# Side-chain mutations in a minibinder against a Shimia alpha/beta hydrolase

The surface that this binder covers on an alpha/beta hydrolase from Shimia is a patchwork of loops and helices. It is rich in arginine and histidine, with a lysine, some acidic and amide side chains, and small nonpolar patches between them. The binder is a three-helix miniprotein of 82 residues.

Target sequence: MHAIHGIDYVERAGTPLALDLYLPEGNSPSGLVLFAHGGGFVKGDRTAAPAEKLAKRLTALGAAVASVSYRLRTEDRALPVQQRRHIYANRKKAISLGVKLAHNHMGPRFEAARQDVGDAISFLRNGNGPCDFSQSKFGFIGISAGGMIGLSLACPDPLLPSYEKPACVVTLGAALQHPWTLQSDTPPCLMLHSVEDRIVPTENCSVIRSYIDEVHAPIEVQLCERRGHNAPVHALFRDSAPDGTPYWLQALALLRQTGVLSPLPAGA

Starting binder sequence: SSKYTPEGVREFIAAAKARAAAMSIAELKAAIVRLEKELDELILIHKTTKHGSEKAQADSFQDVEQKDDELDIVDEELYAKQ

Predicted starting complex, target first:
């Protein structure tokens, strides 16, 4: 694995935002996986665990990994007034529909971070940086706040800035702030959540399931038996679903199904 | 308040990791019991801010998030030592 740290992808008010790029040894990457850290839009960066662990595993399978930093603690005024008004309207609607997220997880901090990660995608997909990913499929793995970003990019609100959708999303302890934007042609997603999460309440899984079922979105919600907000991160690497399939292999299967990873060899 | 500045949060995480690394398995198990209780108390406090300002709600939720991070750090150190 070869790492290139601190690649600037955008400036916000004169301050650069950066990503780390992890590349497989030898030939060109088969695809790209974006990783977005958690931290409630108030903490974390591109070096957050398990970025390097994910990168080691995925680069061994021939994919590149980009771990993205995004704005934290963003003031509401950083967004244009019309975007702020729409975000406030979405938050009010989400609360009325039973979405159980902190106000700041549904507000301008979330939207600013979503736009930053969207710009990181555009940067990489437009042939910028040390590798050309313009013809690659890309997947998204996000933890908590980073997973919320990934779901929102896959299932966007059409009245906010648009970005290229990931081919698939894996989330670890996340929720979608605007579940009414789900469609049947939404990119496939795997949402791994704890049976007991006190930070992003597990009830959010029931909220999104009602929309998944209504529109037949290709989103699978799985509850892991480990308790706690960070439990899905640990379960991804350590545990199996009730049918005996490791959660890690489920994530890999999704990445292969969507062309981010090369298919398994046929037979044997 | 500077309690939740980026620098303050980084220092808290680093200090929590250093403290956990210095603990025995028995000390880590005791810390988990204490931290679980503290987390439950902070969640209750946050629920009482429901009718307060957006700032009060956000600040109390950051208290909950920080305690959950401390608990995860201790849980992970215990896993590594077992």
């Amino acid at each position: 694995m070869h790492a290139i740290h601190g690649i600037d992808y955008v400036e916000r008010a004169g301050t650069p935002l950066a990503l780390d790029l992890y590349l497989p040894e030898g030939n060109s990457p088969s695809g790209l996986v974006l990783f977005a850290h958690g931290g409630g839009f108030v903490k974390g960066d591109r070096t957050a665990a398990p970025a390097e662990k994910l990168a080691k595993r995925l680069t061994a399978l021939g994919a590149a990994v980009a771990s993205v930093s995004y704005r934290l603690r963003t003031e509401d005024r950083a967004l244009p007034v019309q975007q702020r008004r729409h975000i406030y309207a979405n938050r009010k609607k989400a609360i009325s529909l039973g979405v159980k997220l902190a106000h700041n997880h549904m507000g301008p901090r979330f939207e600013a971070a979503r736009q930053d990660v969207g710009d990181a995608i555009s940067f990489l997909r437009n042939g910028n940086g040390p590798c050309d990913f313009s013809q690659s499929k890309f997947g998204f793995i996000g933890i908590s706040a980073g997973g919320m970003i990934g779901l929102s990019l896959a299932c966007p609100d059409p009245l906010l800035p648009s970005y290229e959708k990931p081919a698939c999303v894996v989330t670890l302890g996340a929720a979608l702030q605007h579940p009414w934007t789900l469609q049947s042609d939404t990119p496939p997603c795997l949402m791994l959540h704890s049976v007991e999460d006190r930070i992003v309440p597990t009830e959010n899984c029931s909220v999104i399931r009602s929309y998944i079922d209504e529109v037949h979105a290709p989103i699978e919600v799985q509850l892991c038996e480990r308790r706690g907000h960070n439990a899905p991160v640990h379960a991804l690497f350590r545990d199996s679903a009730p049918d005996g399939t490791p959660y890690w292999l489920q994530a890999l299967a999704l990445l292969r199904q969507t062309g981010v990873l090369s298919p398994l060899p046929a037979g044997a | 308040s500077s309690k939740y500045t980026p620098e303050g949060v980084r220092e808290f995480i680093a200090a929590a990791k250093a403290r956990a690394a210095a603990m025995s398995i028995a000390e880590l198990k005791a810390a988990i019991v204490r931290l679980e209780k503290e987390l439950d108390e902070l969640i209750l406090i946050h629920k009482t801010t429901k009718h307060g300002s957006e700032k009060a709600q956000a600040d109390s939720f950051q208290d909950v998030e920080q305690k959950d991070d401390e608990l995860d750090i201790v849980d992970e150190e215990l896993y590594a030592k077992q």

Nothing here rests on binding measurements: every structure and every outcome is predicted.

In the starting model, the binder's third helix makes most of the contacts, touching target residues that include Lys43, His105, Ile199, His234 and Arg238. Its second helix meets target Arg198. Each candidate is made from and compared with the parent sequence, meaning the best design so far.

## p.Ser2Asn

Q: What does p.Ser2Asn do in the loop at the binder's N terminus?

A: The candidate ranks higher, and Asn2 is carried forward. Neither serine nor asparagine keeps a lasting contact with the target, so the contacts do not explain the gain.

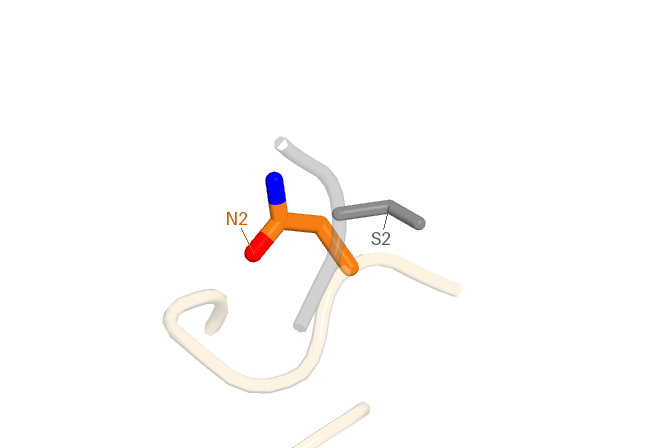
The p.Ser2Asn site has no target residue near enough to draw; close-ups show the old side chain in gray, the new in orange and target residues in blue. Throughout, dashed lines are the polar contacts of just the one model drawn; a bond that most other predictions lack is treated as absent in the text.

## p.Asp69Asn/p.Asp72Glu

Q: How does the binder fare with p.Asp69Asn/p.Asp72Glu, which neutralizes one acid in the third helix and lengthens another?

A: Predicted binding is greatly reduced, and the parent sequence stays. In the parent, Asp69 forms a salt bridge with target Lys43, while Asp72 rests against target Asn230 and hydrogen-bonds to His234. The candidate cannot be placed reliably on the target. Either the lost charge pair or the longer reach at position 72 could be responsible.

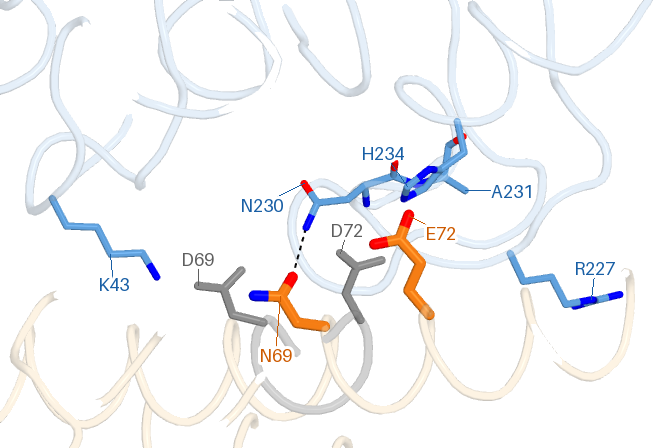
The p.Asp69Asn/p.Asp72Glu sites are shown with target Lys43, Arg227, Asn230, Ala231 and His234.

## p.Val64Thr

Q: Does p.Val64Thr, a swap of methyl for hydroxyl in the third helix, make a difference?

A: It is far inferior by the score and is dropped. Val64 only grazes target Ile199, yet the threonine version has no dependable bound model. So light a contact hardly explains the loss. Threonine's polarity may disturb a nonpolar environment or the binder's own packing.

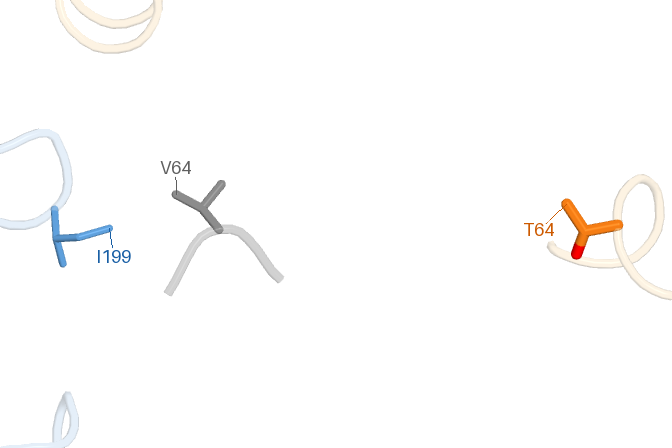
The p.Val64Thr candidate is laid onto the parent's pose beside target Ile199.

## p.Glu76Met

Q: What follows from p.Glu76Met, late in the third helix?

A: Predicted affinity decreases sharply, so Glu76 stays. The glutamate lies against target His234, hydrogen-bonds to it and pairs with the charge of target Arg238. With methionine, the binder's placement becomes uncertain, plausibly because this nonpolar side chain cannot replace those polar bonds.

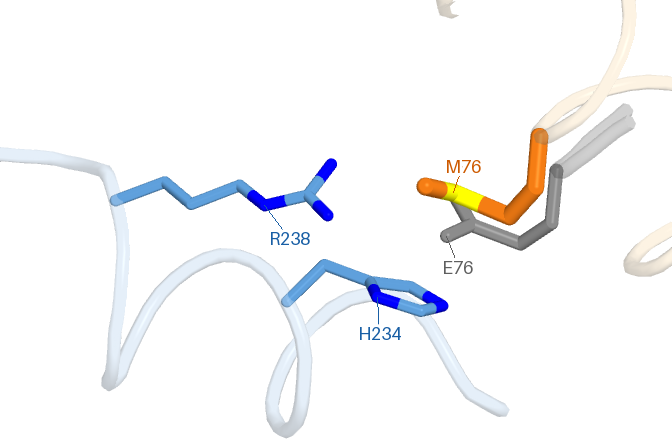
The p.Glu76Met site is shown with target His234 and Arg238.

## p.Gln57Thr

Q: What is the effect of p.Gln57Thr, early in the third helix?

A: Predicted binding is essentially unchanged, and the mutation is not kept. Gln57 just brushes target His103, and the shorter threonine has no steady partner, so there seems to be little to lose in this parent.

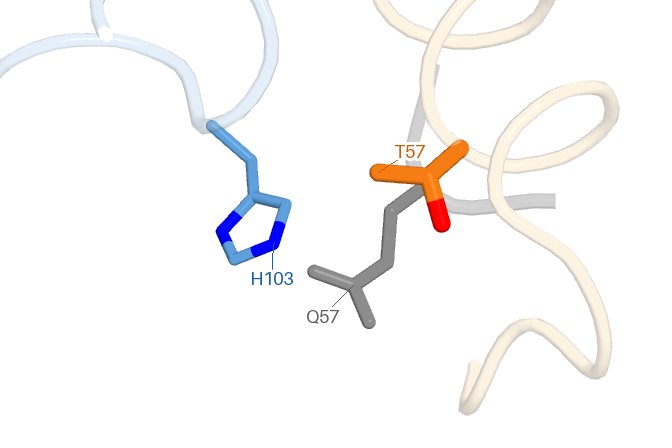
The p.Gln57Thr site is shown beside target His103.

## p.Gly52Ala

Q: How does p.Gly52Ala, in the loop before the third helix, compare with the parent sequence?

A: It is predicted to boost binding, and Ala52 joins the parent sequence. Neither residue holds a contact with the target. Nearby, binder Ala58 now touches target Asn104, while binder Lys55 comes close to the like charge of target Arg73. Alanine is less flexible than glycine and may steady the loop or shift how the helix sits.

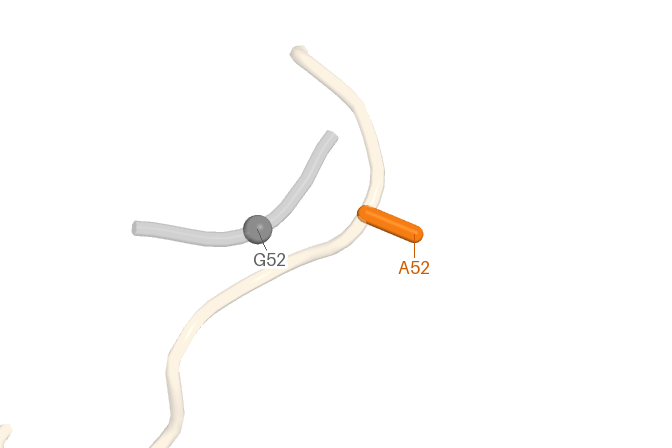
The p.Gly52Ala site is shown with the old binder laid onto the new pose and no target residue within drawing range.

## p.Arg10Asp/p.Asp68Asn

Q: What comes of p.Arg10Asp/p.Asp68Asn, in the first and third helices?

A: The candidate ranks about level with the parent sequence, which stays. Position 10 loses a marginal contact with target Asp45. Asn68 lies against target Ile199 as the aspartate does, and restores a hydrogen bond to target Asn230 that the starting model has but this parent lacks. The two effects may be small or may cancel.

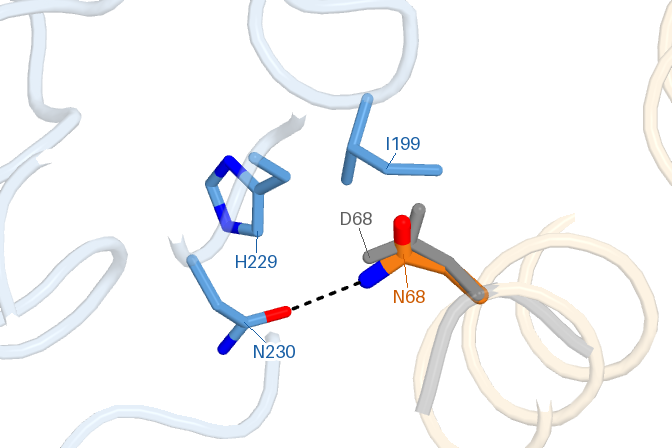
The p.Asp68Asn site is shown with target Ile199, His229 and Asn230.

## p.Phe61Met

Q: What happens when p.Phe61Met replaces a ring in the third helix with a flexible chain?

A: The candidate ranks lower, and Phe61 remains. Both side chains nestle against target Ala102, His105 and Ile199. Elsewhere, binder Asp68 gains a hydrogen bond to target Asn230, and binder Gln57 loses touch with target His103. Since position 61 keeps its partners, a reasonable inference is that a broad, rigid ring fills this patch better.

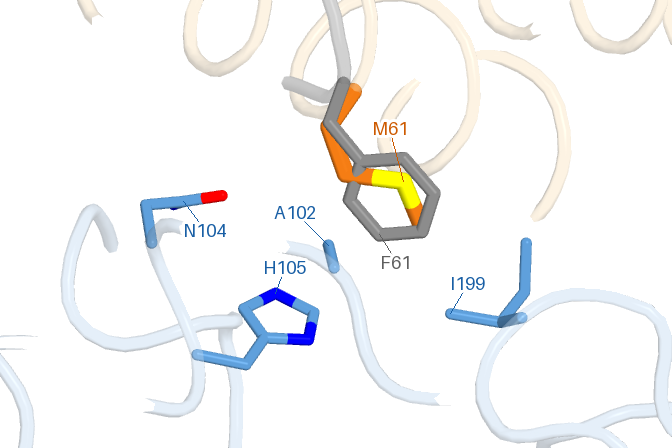
The p.Phe61Met site is shown with target Ala102, Asn104, His105 and Ile199.

## p.Gln66Asn/p.Asp68Asn

Q: Where does p.Gln66Asn/p.Asp68Asn, in the middle of the third helix, leave the design?

A: Predicted affinity increases, and both mutations are carried forward. Gln66 scarcely reaches target Lys43, whereas Asn66 hydrogen-bonds to it. Asn68 stays against target Ile199 and adds contact with His229 and a hydrogen bond to Asn230.

The wider interface shifts too. Binder Glu36, Leu39 and Glu54 settle against target Arg198, Ile199 and Glu75, respectively. Binder Lys55 moves away from target Arg73, and binder Glu54 gives up its salt bridge to target Arg91. The earlier neutral result with Asn68 hints that Asn66 matters, but neither mutation is tested alone.

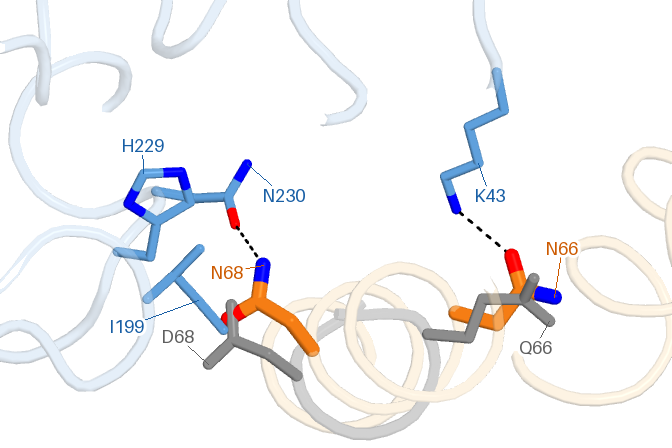
The p.Gln66Asn/p.Asp68Asn sites are shown with target Lys43, Ile199, His229 and Asn230.

## p.Leu39Asp/p.Ala58Phe

Q: How does p.Leu39Asp/p.Ala58Phe fare, with a new acid in the second helix and a new ring in the third?

A: It is predicted to diminish binding greatly and is set aside. Leu39 covers target Arg198 and Ile199, while Asp39 offers only a salt bridge to Arg198. Binder Glu36 loses its own bridge to that arginine, so one charge pair merely replaces another. Position 58 trades target Arg73 for His103, Asn104 and Arg109. Lost nonpolar packing, added bulk or both may account for the fall.

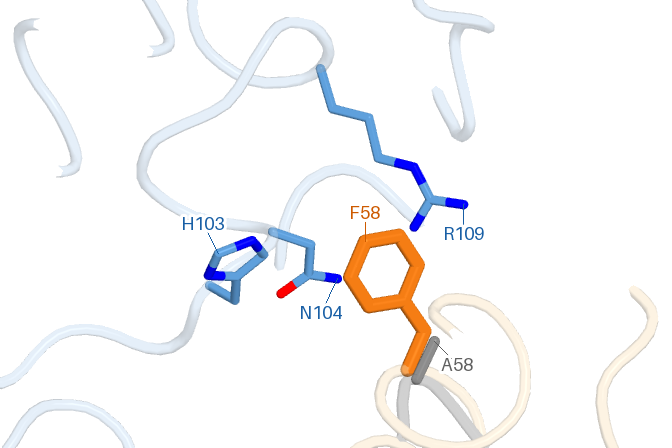
The p.Ala58Phe site is shown with target His103, Asn104 and Arg109, with the old binder laid onto the new pose.

## p.Asp59Glu

Q: What does p.Asp59Glu do by lengthening an acid in the third helix?

A: Predicted binding is reduced, so Asp59 is retained. The aspartate forms a salt bridge with target Arg73, but glutamate finds no lasting partner. Binder Tyr4 and Pro6 engage that arginine instead, and the second helix loses some packing against target Arg198 and Ile199. Side-chain length appears to matter even when charge is preserved.

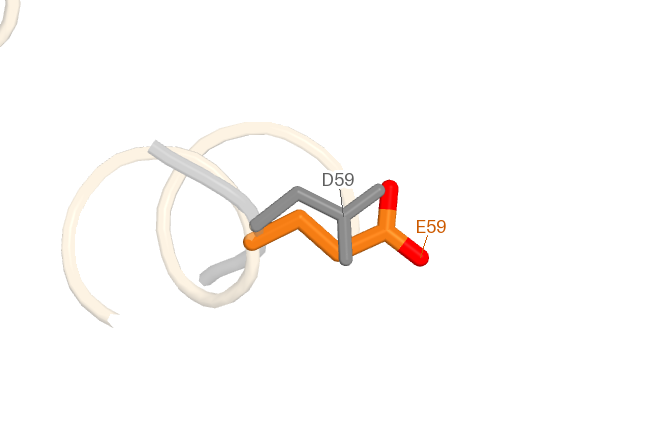
The p.Asp59Glu site is shown with the old binder laid onto the new pose and no target residue close enough to draw.

## p.Glu54Arg/p.Asp72Glu

Q: What results from p.Glu54Arg/p.Asp72Glu, at widely separated points on the third helix?

A: This candidate ranks far lower, and neither mutation is kept. Glu54 lies against target Glu75 and Asp76. Despite their like charges, it hydrogen-bonds to the Asp76 backbone, and it also makes a backbone hydrogen bond with target Arg109. Arg54 loses these contacts and sits near the positive charge of target Arg91.

Glu72 keeps the aspartate's partners, target Asn230 and His234. The contacts therefore point toward Arg54, but Glu72 appears in both this and an earlier large loss and cannot be cleared.

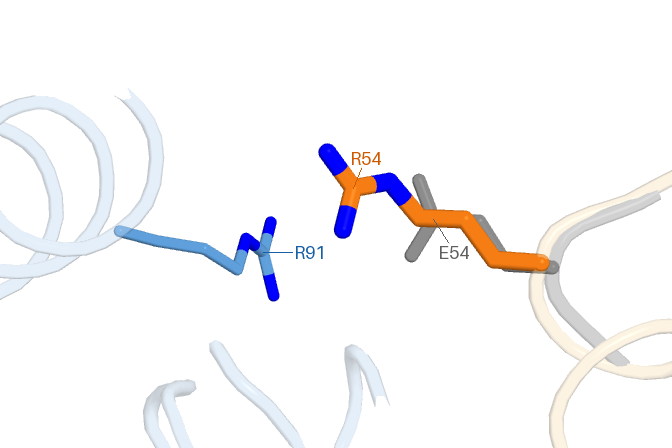
The p.Glu54Arg site is shown near target Arg91, with the old binder laid onto the new pose.

## p.Ala58Glu

Q: How does the design respond to p.Ala58Glu, which adds an acid early in the third helix?

A: The candidate is inferior by the score, and Ala58 stays. Alanine touches target Arg73, whereas glutamate meets target Asn104 and forms a salt bridge with Arg109. Binder Glu54 regains its bridge to target Arg91, but binder Glu36 and Leu39 lose packing against target Arg198 and Ile199. The new charge pairs apparently do not repay the altered fit.

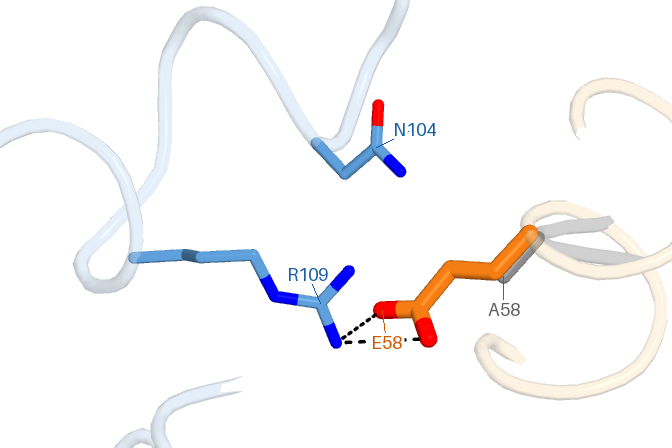
The p.Ala58Glu site is shown with target Asn104 and Arg109, with the old binder laid onto the new pose.

## p.Phe61Ser

Q: What about p.Phe61Ser, which puts a small polar side chain in the third helix?

A: Predicted affinity decreases steeply, and the parent sequence stands. In this parent, Phe61 fits against target Gly40, Ala102, Asn104 and His105. With serine, no trustworthy bound arrangement emerges. Together with the milder loss for methionine, this suggests that the site needs nonpolar bulk and prefers a ring.

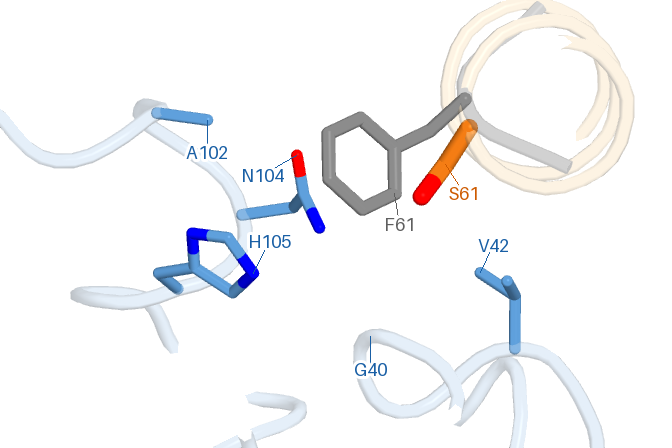
The p.Phe61Ser candidate is laid onto the parent's pose among target Gly40, Val42, Ala102, Asn104 and His105.

## p.Glu54Gln/p.Glu76Gln

Q: What changes when p.Glu54Gln/p.Glu76Gln turns two acids of the third helix into amides?

A: Predicted binding is about the same, and both glutamates stay. Gln54 retains contact with target Glu75 and Arg109 and hydrogen-bonds to Asp76 without the charge repulsion. Gln76 replaces the salt bridge with hydrogen bonds to target His234 and Arg238. Set beside the methionine result, this suggests that position 76 depends more on polar bonding than on charge.

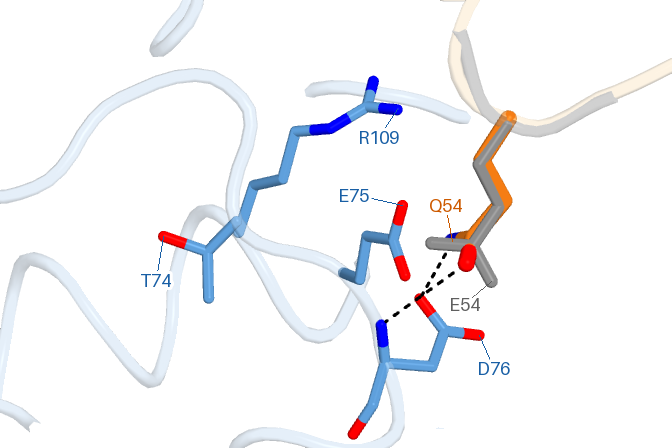
The p.Glu54Gln site is shown with target Thr74, Glu75, Asp76 and Arg109.

## p.Ser2Asn/p.Gly52Ala/p.Gln66Asn/p.Asp68Asn

The best design overall carries these four mutations. It ranks far higher than the starting binder, and its interface is predicted with confidence.

Final binder sequence: SNKYTPEGVREFIAAAKARAAAMSIAELKAAIVRLEKELDELILIHKTTKHASEKAQADSFQDVENKNDELDIVDEELYAKQ

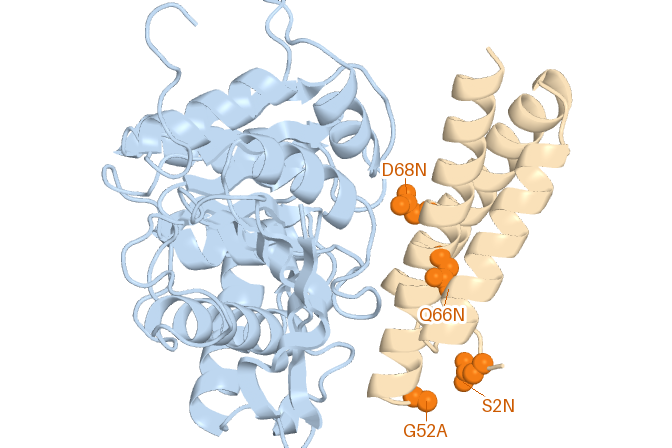
The whole final complex shows the target in pale blue and the binder in pale orange, with side chains that differ from the start as orange spheres.

## What this target wants from a binder

The predictions favor a third helix with an aromatic Phe61 against the target patch around Ala102 and His105, and a nonpolar Val64 nearby. Around these they favor short acids: Asp59 for target Arg73, Asp69 for target Lys43 and Asp72 for target His234, although the last two are changed only in pairs of mutations. Asn66 and Asn68 together supply hydrogen bonds to target Lys43 and Asn230. Binder positions 54 and 76 accept a pair of glutamates or a pair of glutamines.

On the second helix, the favored model surrounds target Arg198 with the acids Glu36 and Asp40 and the nonpolar Leu39 and Ile43. Asn2 and Ala52 improve predicted binding from the binder's loops without steady target contact.

The predictions argue against removing the ring at 61, lengthening the acid at 59, or placing threonine at 64, methionine at 76 or glutamate at 58. Paired mutations also cast doubt on Asp39, Arg54, Phe58, Asn69 and Glu72 in the binder. Even on this arginine-rich surface, a new salt bridge is not favored when existing packing is lost along with it.